# Substitutions in an antibody Fv against a pentapeptide repeat protein

An aspartate on a short helix is the landmark of this site, with a stretch rich in acidic residues and isoleucines just beyond it. The target is a pentapeptide repeat-containing protein from the Parcubacteria group, possibly a single domain of it. All structures and binding effects here came from prediction, with no laboratory testing.

Target: MNKKINSKNYKKRFLLSWQFKKCRLELCSFRKTKISSTKFIDCLIKETDFTDADLTDVNFRESDLEKSIFLNTNLSKAKFIGARNYLIDPNKNKITKARFSAPEALALLDFFDIIVE

Starting Fv: VH: DVQLQESGPSLVKPSQTLSLTCSVTGDSVTRRIWSWIRKFPGNRLEYMGYVSSSGSTGYNPSLKSRISITRDTSKNQYYLDLNSVTTEDTATYYCANKNLDYWGQGTLVTVSA VL: DIVLTQSPATLSVTPGNSVSLSCRASQSVYLLLHWYQQKSHESPRLLIKAAWLLESGIPSRFSGSGSGTDFTLSINSVETEDFGMYFCQQRFGWPWTFGGGTKLEIK

Modelled complex:
């Protein structure tokens, strides 16, 4: 499934972040899960479903998010620095205080009826 | 549901102004950015320009001195005027929204003496 | 202007087989590349938004991939209703431009 897994498992600490570094996650589902503060660093996250998930403060640094689904997803404070190939409709997701890199962030604006010069 | 319908002449003489109307139903002409697209013989498409919700316009530089896009909010219509046409302006003209997910049926305009 | 080069210009296929259509941009357009279908005597129809996002109502046999400069539209198990012209369009840099099209025809 993946090349490297970093995790901290504590029985009562379901709020603990998971760390994935240089992992491959394809056709995975995180539907309706709470994985806030999880780190996906330099991962291949393709065709993965985050519908209805709580991804608050998740870190996708340097990750490839090709064809991954974000619908009704809480991405508040999420970090997309160096991330690529994500499509996130701001009208259908919560992206308050999320961080993006230009010019990849222009894909967010295509969901609005606006002109960007 | 948004519907667009082009109307205007099918034949225009060289040096005249080509004028087309797009009638919009199912939405207000002021709520979206609307555009004109043309398809030449040989299947080449050109994004001609748009009019925004505020009434400002953007034109393809290839047409800048010849093109005007306007609207009439009371009639819920927007318009294309293309001045000084030549036979090279013979094309099928489409109205559409900015992102091209709504298209009119298209109207063939032939420029010929 | 950003030039979009589509290949092949014509693609002949027997229904039931799968095909891939190419669109290459003269500079990166990131994900801001869209795919349209136009059948004879019809207006263009949006198939794929932003490289890979399937438009509502489009059959799942259509898919898109790519980013930056190289993009692919794939049709799995071509049906007779799929024959016609296919165009890519970029909306990253003004003026927004179309590719020259690929004609999909019956073999």
């Amino acid at each position: 499934m993946n090349k490297k897994i970093n995790s901290k498992n504590y029985k009562k600490r379901f709020l603990l972040s998971w760390q994935f570094k240089k992992c491959r996650l394809e056709l995975c589902s995180f539907r309706k899960t709470k994985i806030s503060s999880t780190k996906f660093i330099d991962c291949l996250i393709k065709e993965t479903d985050f519908t209805d998930a709580d991804l608050t403060d998740v870190n996708f640094r340097e990750s490839d998010l090709e064809k991954s689904i974000f619908l009704n997803t809480n991405l508040s404070k999420a970090k997309f620095i160096g991330a690529r190939n994500y499509l996130i409709d701001p009208n259908k997701n919560k992206i308050t205080k999320a961080r993006f890199s230009a010019p990849e962030a222009l894909a967010l604006l295509d969901f609005f009826d606006i002109i960007v010069e | 549901d948004v519907q667009l319908q082009e109307s205007g002449p099918s034949l225009v003489k060289p040096s005249q102004t080509l004028s087309l109307t797009c009638s919009v139903t199912g939405d207000s002409v002021t709520r979206r950015i609307w555009s004109w697209i043309r398809k030449f013989p040989g299947n080449r498409l050109e994004y001609m320009g748009y009019v925004s919700s505020s009434g400002s316009t953007g034109y393809n530089p290839s047409l800048k001195s010849r093109i005007s896009i306007t609207r009439d909010t009371s009639k819920n219509q927007y318009y294309l005027d293309l001045n000084s046409v030549t036979t090279e302006d013979t094309a099928t003209y489409y109205c559409a929204n900015k992102n091209l997910d709504y298209w009119g049926q298209g109207t063939l305009v032939t420029v010929s003496a | 202007d950003i030039v979009l080069t589509q290949s092949p210009a014509t693609l002949s296929v027997t229904p039931g087989n799968s095909v891939s259509l190419s669109c290459r941009a003269s500079q990166s357009v990131y994900l801001l590349l869209h795919w349209y279908q136009q059948k004879s005597h019809e207006s263009p129809r949006l198939l794929i938004k932003a490289a890979w996002l399937l438009e509502s109502g489009i059959p799942s046999r259509f898919s898109g991939s790519g980013s930056g400069t190289d993009f692919t539209l794939s049709i799995n198990s071509v049906e007779t209703e799929d024959f016609g012209m296919y165009f890519c369009q970029q909306r990253f840099g003004w003026p927004w431009t179309f590719g020259g099209g690929t004609k999909l025809e019956i073999k």

Numbering is sequential along each chain. Binder residues are marked heavy or light, and all others belong to the target.

## The light-chain face

Round 1 put valine in place of light Ala50, phenylalanine in place of light Trp52 and asparagine in place of light Arg91. Ala50 had touched Leu87, Trp52 had touched Lys67 and Leu87, and Arg91 had formed a salt bridge with Asp110. The set was predicted to be very damaging. No reliable complex emerged, and losing the charge pair was one plausible cause.

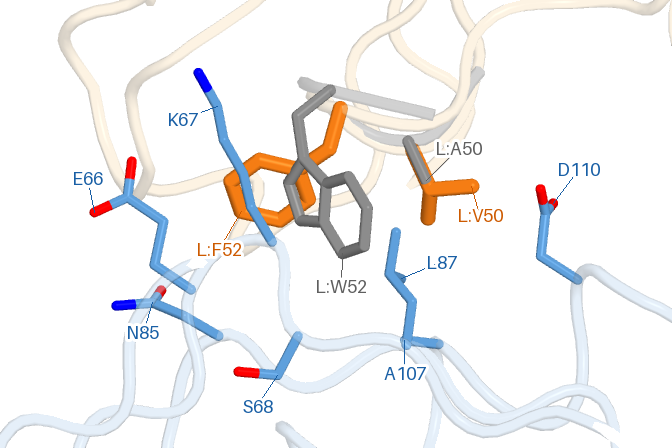
Light Phe52 and Val50 overlaid on the earlier pose near Lys67 and Leu87, with old side chains gray, new ones orange and target residues blue. Throughout, dashed lines are the polar contacts of just the one model drawn; the text goes by what most predictions agree on, which may be fewer bonds.

Round 2 tried glutamate in place of heavy Tyr50, leucine in place of light Tyr30 and valine in place of light Ala50. These had rested against Ile115, the Pro103–Glu104 pair and Leu87, respectively. The calculation strongly disfavored them and could not place the Fv confidently. Glutamate may have been a poor neighbor for the acidic end of the target.

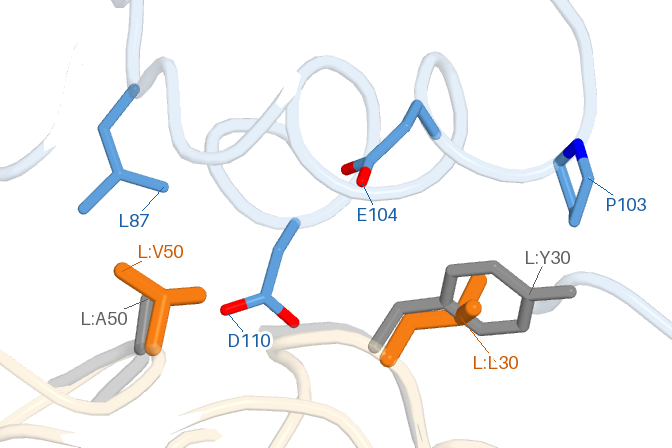
Light Leu30 and Val50 overlaid on the earlier pose near Pro103, Glu104 and Leu87.

Round 3 combined aspartate in place of heavy Asn99, glycine in place of light Leu31 and phenylalanine in place of light Trp94. Asn99 had grazed Asp110 and Phe112, Leu31 had lain against Asn85 and Leu87, and Trp94 had no stable contact. This was expected to reduce affinity sharply. The pose became uncertain, perhaps through charge repulsion and lost packing.

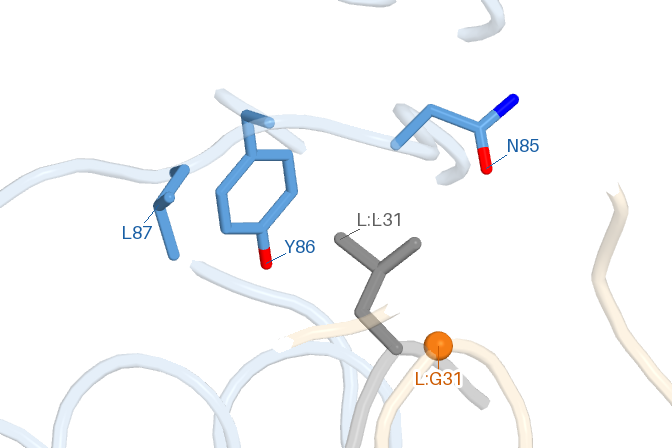
Light Gly31 near Asn85, Tyr86 and Leu87.

## Around Asp110 and Asp113

Round 4 used threonine in place of heavy Ile33 and phenylalanine in place of the non-contacting light Trp94. Ile33 had packed along Asp113, Ile114 and Ile115, its backbone hydrogen-bonded to Asp113. The pair was predicted to weaken binding. Thr33 kept that bond and added another to Asp113, but lost the packing, apparently a poor trade here. Phe94 found no lasting partner.

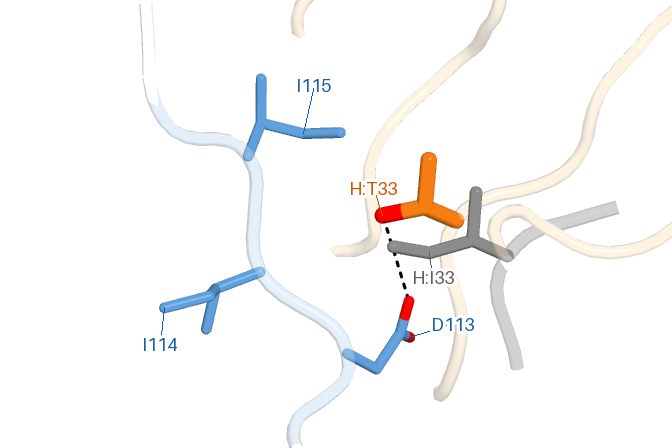
Heavy Thr33 beside Asp113, Ile114 and Ile115.

Round 5 introduced lysine in place of heavy Arg32, isoleucine in place of light Tyr30 and alanine in place of light Leu32. Arg32 had only brushed Asp113, while Tyr30 had covered Pro103 and Glu104, and Leu32 had covered Leu106 and Asp110. The changes were expected to hurt badly. No dependable pose remained, possibly because smaller side chains left the helix poorly covered.

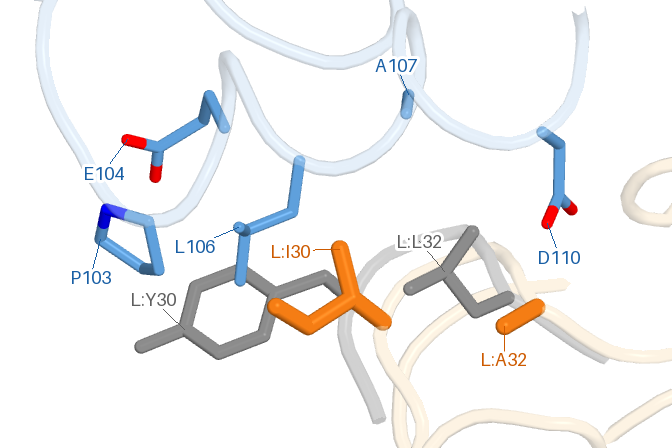
Light Ile30 and Ala32 near Pro103, Glu104, Leu106 and Asp110.

Round 6 placed glycine in place of heavy Ser56 and asparagine in place of heavy Asp101, neither a steady contact. The pair was predicted to be tolerated. Both stayed clear of the target, and the parent sequence was retained.

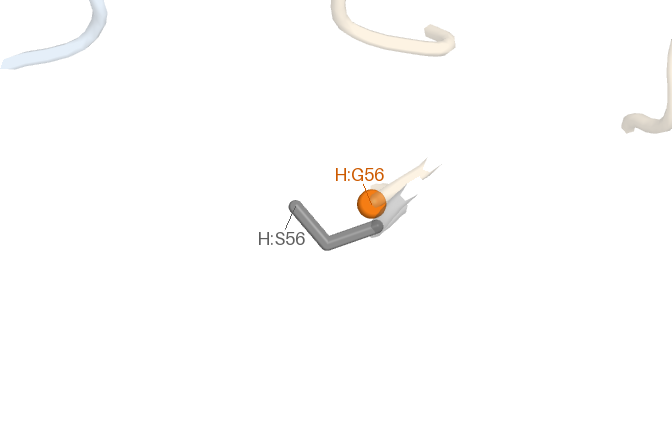
Heavy Gly56, with no target residue close enough to draw.

Round 7 brought threonine in place of heavy Ile33, arginine in place of heavy Lys98 and phenylalanine in place of light Trp94. Ile33 had lined Asp113 through Ile115, Lys98 had touched Ile115 and hydrogen-bonded to the Ile114 backbone, and Trp94 had been free. The trio was predicted to strengthen binding and became the parent sequence.

Arg98 formed a salt bridge with Asp110 and hydrogen-bonded to the backbones of Asp110 and Ile114. Thr33 bonded to Asp113 while touching Ile115, and Phe94 settled against Ile115 and Glu117. Only Arg98 separated this variant from round 4, so it made the difference in this background. Its broad guanidinium group probably bridged the carboxylate and backbone oxygens better than lysine's single amine.

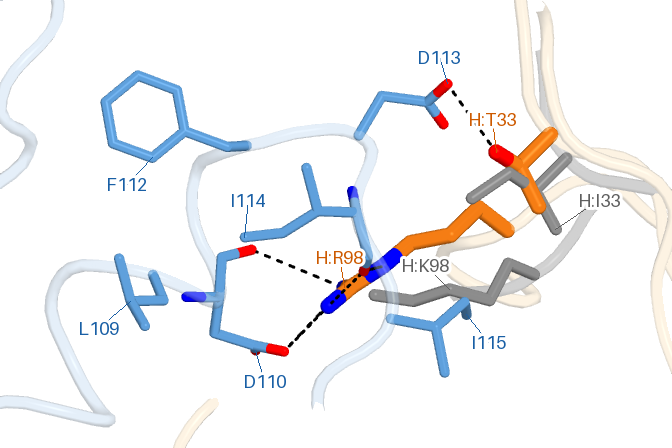
Heavy Arg98 and Thr33 among Asp110, Asp113, Ile114 and Ile115.

Round 8 tested arginine in place of heavy Gly58, glycine in place of heavy Arg98 and leucine in place of light Ala50. Gly58 had skimmed Glu117, Arg98 had held Asp110 and Ile114, and Ala50 had met Leu87. The calculation heavily disfavored this set, giving no trustworthy complex. Removing the arginine's network was a likely contributor.

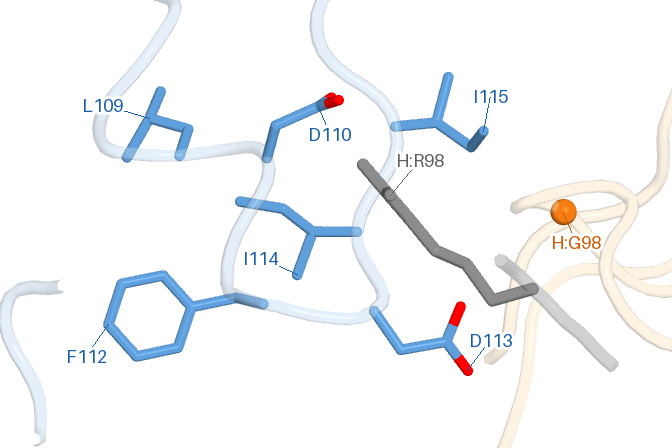
Heavy Gly98 near Asp110 and Ile114.

Round 9 paired histidine in place of heavy Thr33, which had engaged Asp113 and Ile115, with methionine in place of light Leu31, which had touched Asn85. This was predicted to weaken binding greatly. The pose was unresolved, and the imidazole may have been too bulky for that spot.

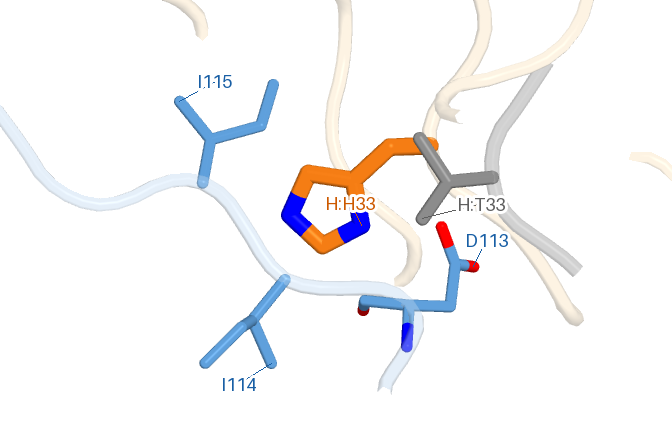
Heavy His33 beside Asp113, Ile114 and Ile115.

## The rim of the site

Round 10 had glycine in place of heavy Arg32, arginine in place of light Tyr30 and tyrosine in place of light Phe94. The old residues had grazed Asp113, covered Pro103 and Glu104, and met Ile115 and Glu117, respectively. The combination was expected to reduce affinity substantially. Arg30 gained a salt bridge to Glu104, Gly32 and Tyr94 kept their predecessors' contacts, and light Leu32 lost Leu106. An exposed charge pair may have been worth less than aromatic packing, though the contacts left the size of the drop unexplained.

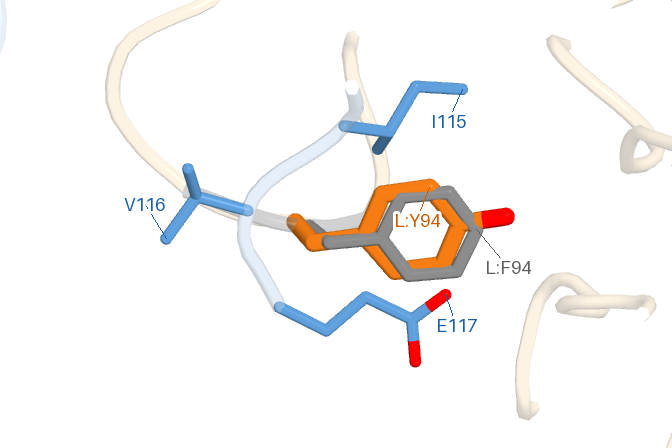
Light Tyr94 beside Ile115, Val116 and Glu117.

Round 11 set glycine in place of heavy Ser56 and alanine in place of heavy Thr57, both without stable target contacts. The pair was predicted to be advantageous and was carried into the parent sequence. Neither new residue reached the target, and light Leu32 lost Leu106, so the contacts did not explain the gain. An indirect effect on loop shape was possible.

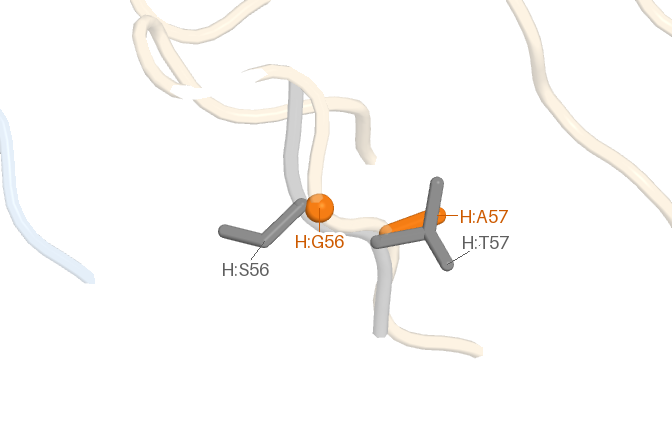
Heavy Gly56 and Ala57, with no target residue within drawing range.

Round 12 took aspartate in place of heavy Asn99, phenylalanine in place of light Tyr30 and methionine in place of light Leu31. Asn99 had lightly touched Asp110, Tyr30 had met Pro103 and Glu104, and Leu31 had met Asn85. The set was predicted to be highly damaging. The Fv moved to a different pose, with both new light residues against Trp18 and heavy Asp99 near the like-charged Asp49. Repulsion from Asp110 may have helped dislodge it.

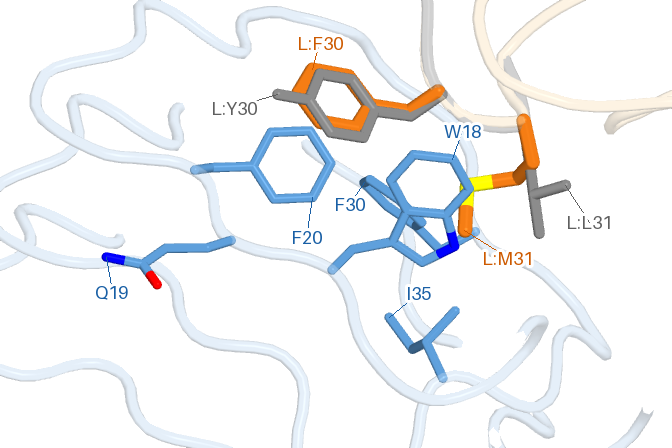
Light Met31 and Phe30 near the target's Trp18, Phe20, Phe30 and Ile35, with the old binder overlaid on the new pose.

## The Asp110 to Glu117 stretch and its neighbors

Round 13 involved glycine in place of heavy Tyr50, isoleucine in place of light Leu31 and valine in place of light Leu32. Tyr50 had packed against Ile115 and Glu117 and hydrogen-bonded to the latter. Leu31 had touched Asn85, and Leu32 had touched Ala107 and Asp110. The changes were predicted to be tolerated, leaving the parent sequence unchanged. Gly50 hardly reached Ile115, but Ile31 added Leu87, Val32 kept its contacts, and heavy Thr33 and Arg98 gained hydrogen bonds to the target backbone. These gains may have offset the missing ring.

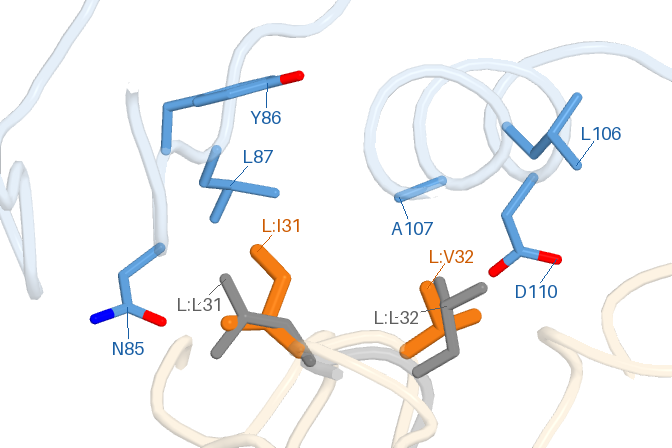
Light Ile31 and Val32 near Asn85, Leu87, Ala107 and Asp110.

Round 14 restored isoleucine in place of heavy Thr33 and lysine in place of heavy Arg98, the residues that had bonded to Asp113 and to Asp110 and Ile114. The reversal was expected to hurt considerably. Both positions resumed their starting contacts, position 98 lost Asp110, and light Phe94 slipped off Ile115. This supported the inference from round 7.

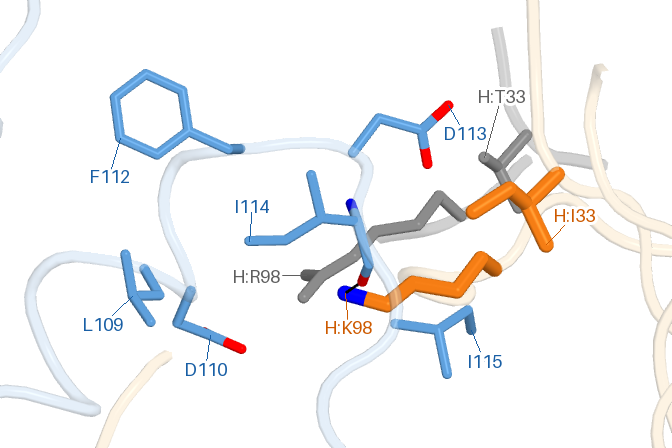
Heavy Lys98 and Ile33 near Asp110, Asp113, Ile114 and Ile115.

Round 15 joined lysine in place of heavy Arg32, a marginal neighbor of Asp113, with arginine in place of heavy Tyr50, the partner of Ile115 and Glu117. It was predicted to weaken binding markedly. Lys32 stayed marginal and Arg50 formed a salt bridge with Glu117, but light Phe94 and Trp96 both lost Ile115, and heavy Arg98 lost the Asp110 backbone. The new charge pair seemed to come at the expense of central contacts.

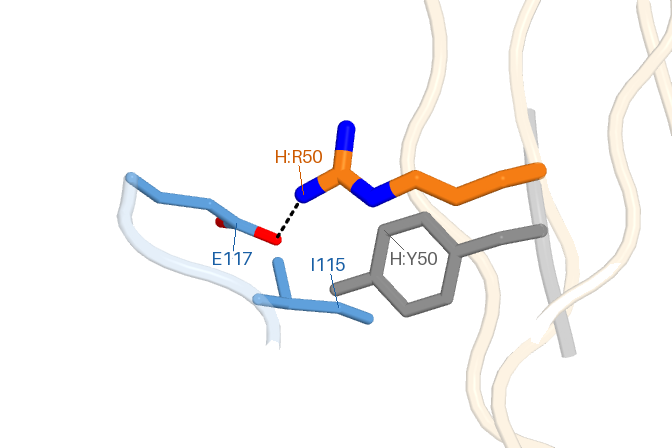
Heavy Arg50 beside Ile115 and Glu117.

Round 16 put valine in place of heavy Thr33, asparagine in place of heavy Gly58 and histidine in place of light Arg91. Thr33 had engaged Asp113 and Ile115, Gly58 had skirted Glu117, and Arg91 had paired with Asp110. The calculation strongly disfavored the set and produced no credible pose. Valine lacks a hydroxyl and histidine is mostly uncharged, so both aspartates probably lost a partner.

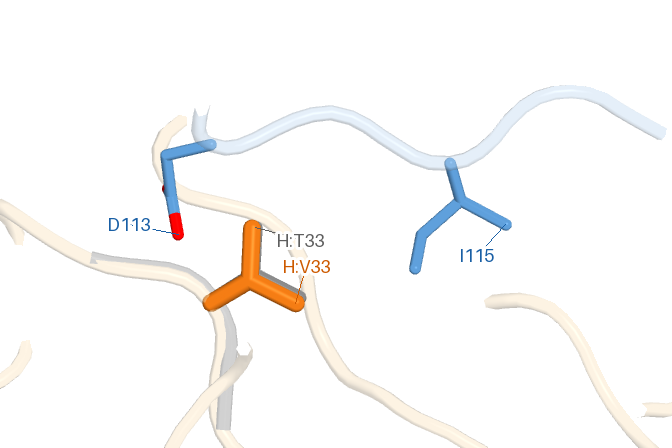
Heavy Val33 overlaid on the earlier pose beside Asp113 and Ile115.

Round 17 used phenylalanine in place of heavy Tyr50, which had met Ile115 and Glu117, and leucine in place of heavy Arg98, which had held Asp110 and Ile114. This was expected to reduce affinity severely, and no confident complex formed. Since even glycine at heavy position 50 had been accommodated in round 13, losing the arginine was the likelier cause.

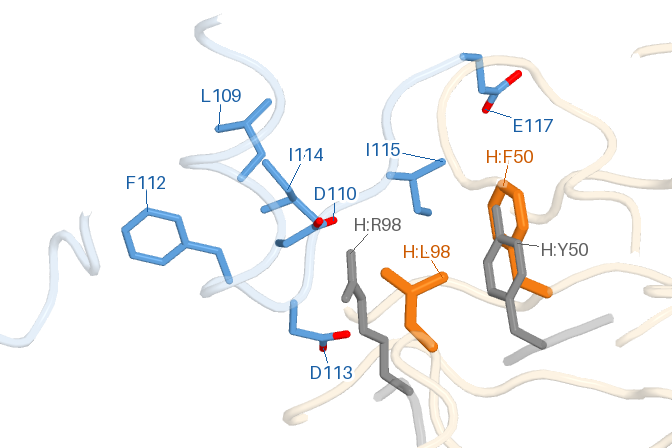
Heavy Leu98 and Phe50 near Asp110, Ile114, Ile115 and Glu117.

## What the target asks of a binder

The best design came from round 11, carrying heavy Thr33, Gly56, Ala57 and Arg98 with light Phe94. It was predicted to bind far better than the start, with moderate confidence in the interface.

Final Fv: VH: DVQLQESGPSLVKPSQTLSLTCSVTGDSVTRRTWSWIRKFPGNRLEYMGYVSSSGGAGYNPSLKSRISITRDTSKNQYYLDLNSVTTEDTATYYCANRNLDYWGQGTLVTVSA VL: DIVLTQSPATLSVTPGNSVSLSCRASQSVYLLLHWYQQKSHESPRLLIKAAWLLESGIPSRFSGSGSGTDFTLSINSVETEDFGMYFCQQRFGFPWTFGGGTKLEIK

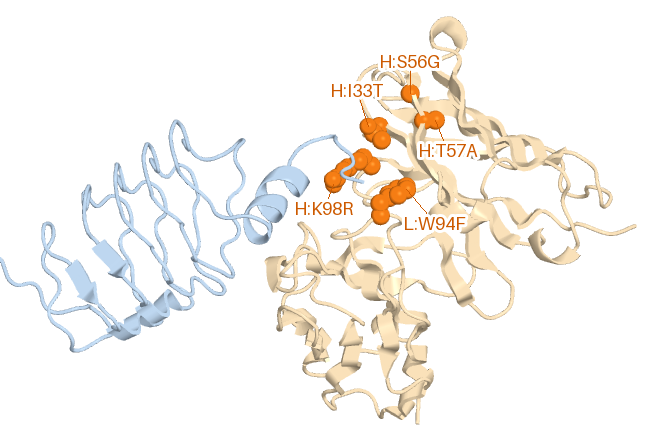
The final complex, with the target pale blue, the binder pale orange and side chains that differ from the start as orange spheres.

The predictions favor arginines at heavy 98 and light 91 converging on Asp110, with the clearest evidence for heavy 98. Alongside that arginine, they favor a small hydroxyl side chain at heavy 33 for Asp113, and aromatics at light 94 and 96 around Ile115. Heavy Tyr50 contributed contacts there but appeared replaceable.

Along the light chain, the favored designs kept tyrosine at 30 over Pro103 and Glu104, branched aliphatic residues at 31 and 32, and Ala50 and Trp52 against Leu87. These preferences are tentative because the substitutions came in groups. The predictions argue against removing either central arginine, adding acids near the acidic stretch, enlarging light Ala50, or trading aromatics at the rim for salt bridges.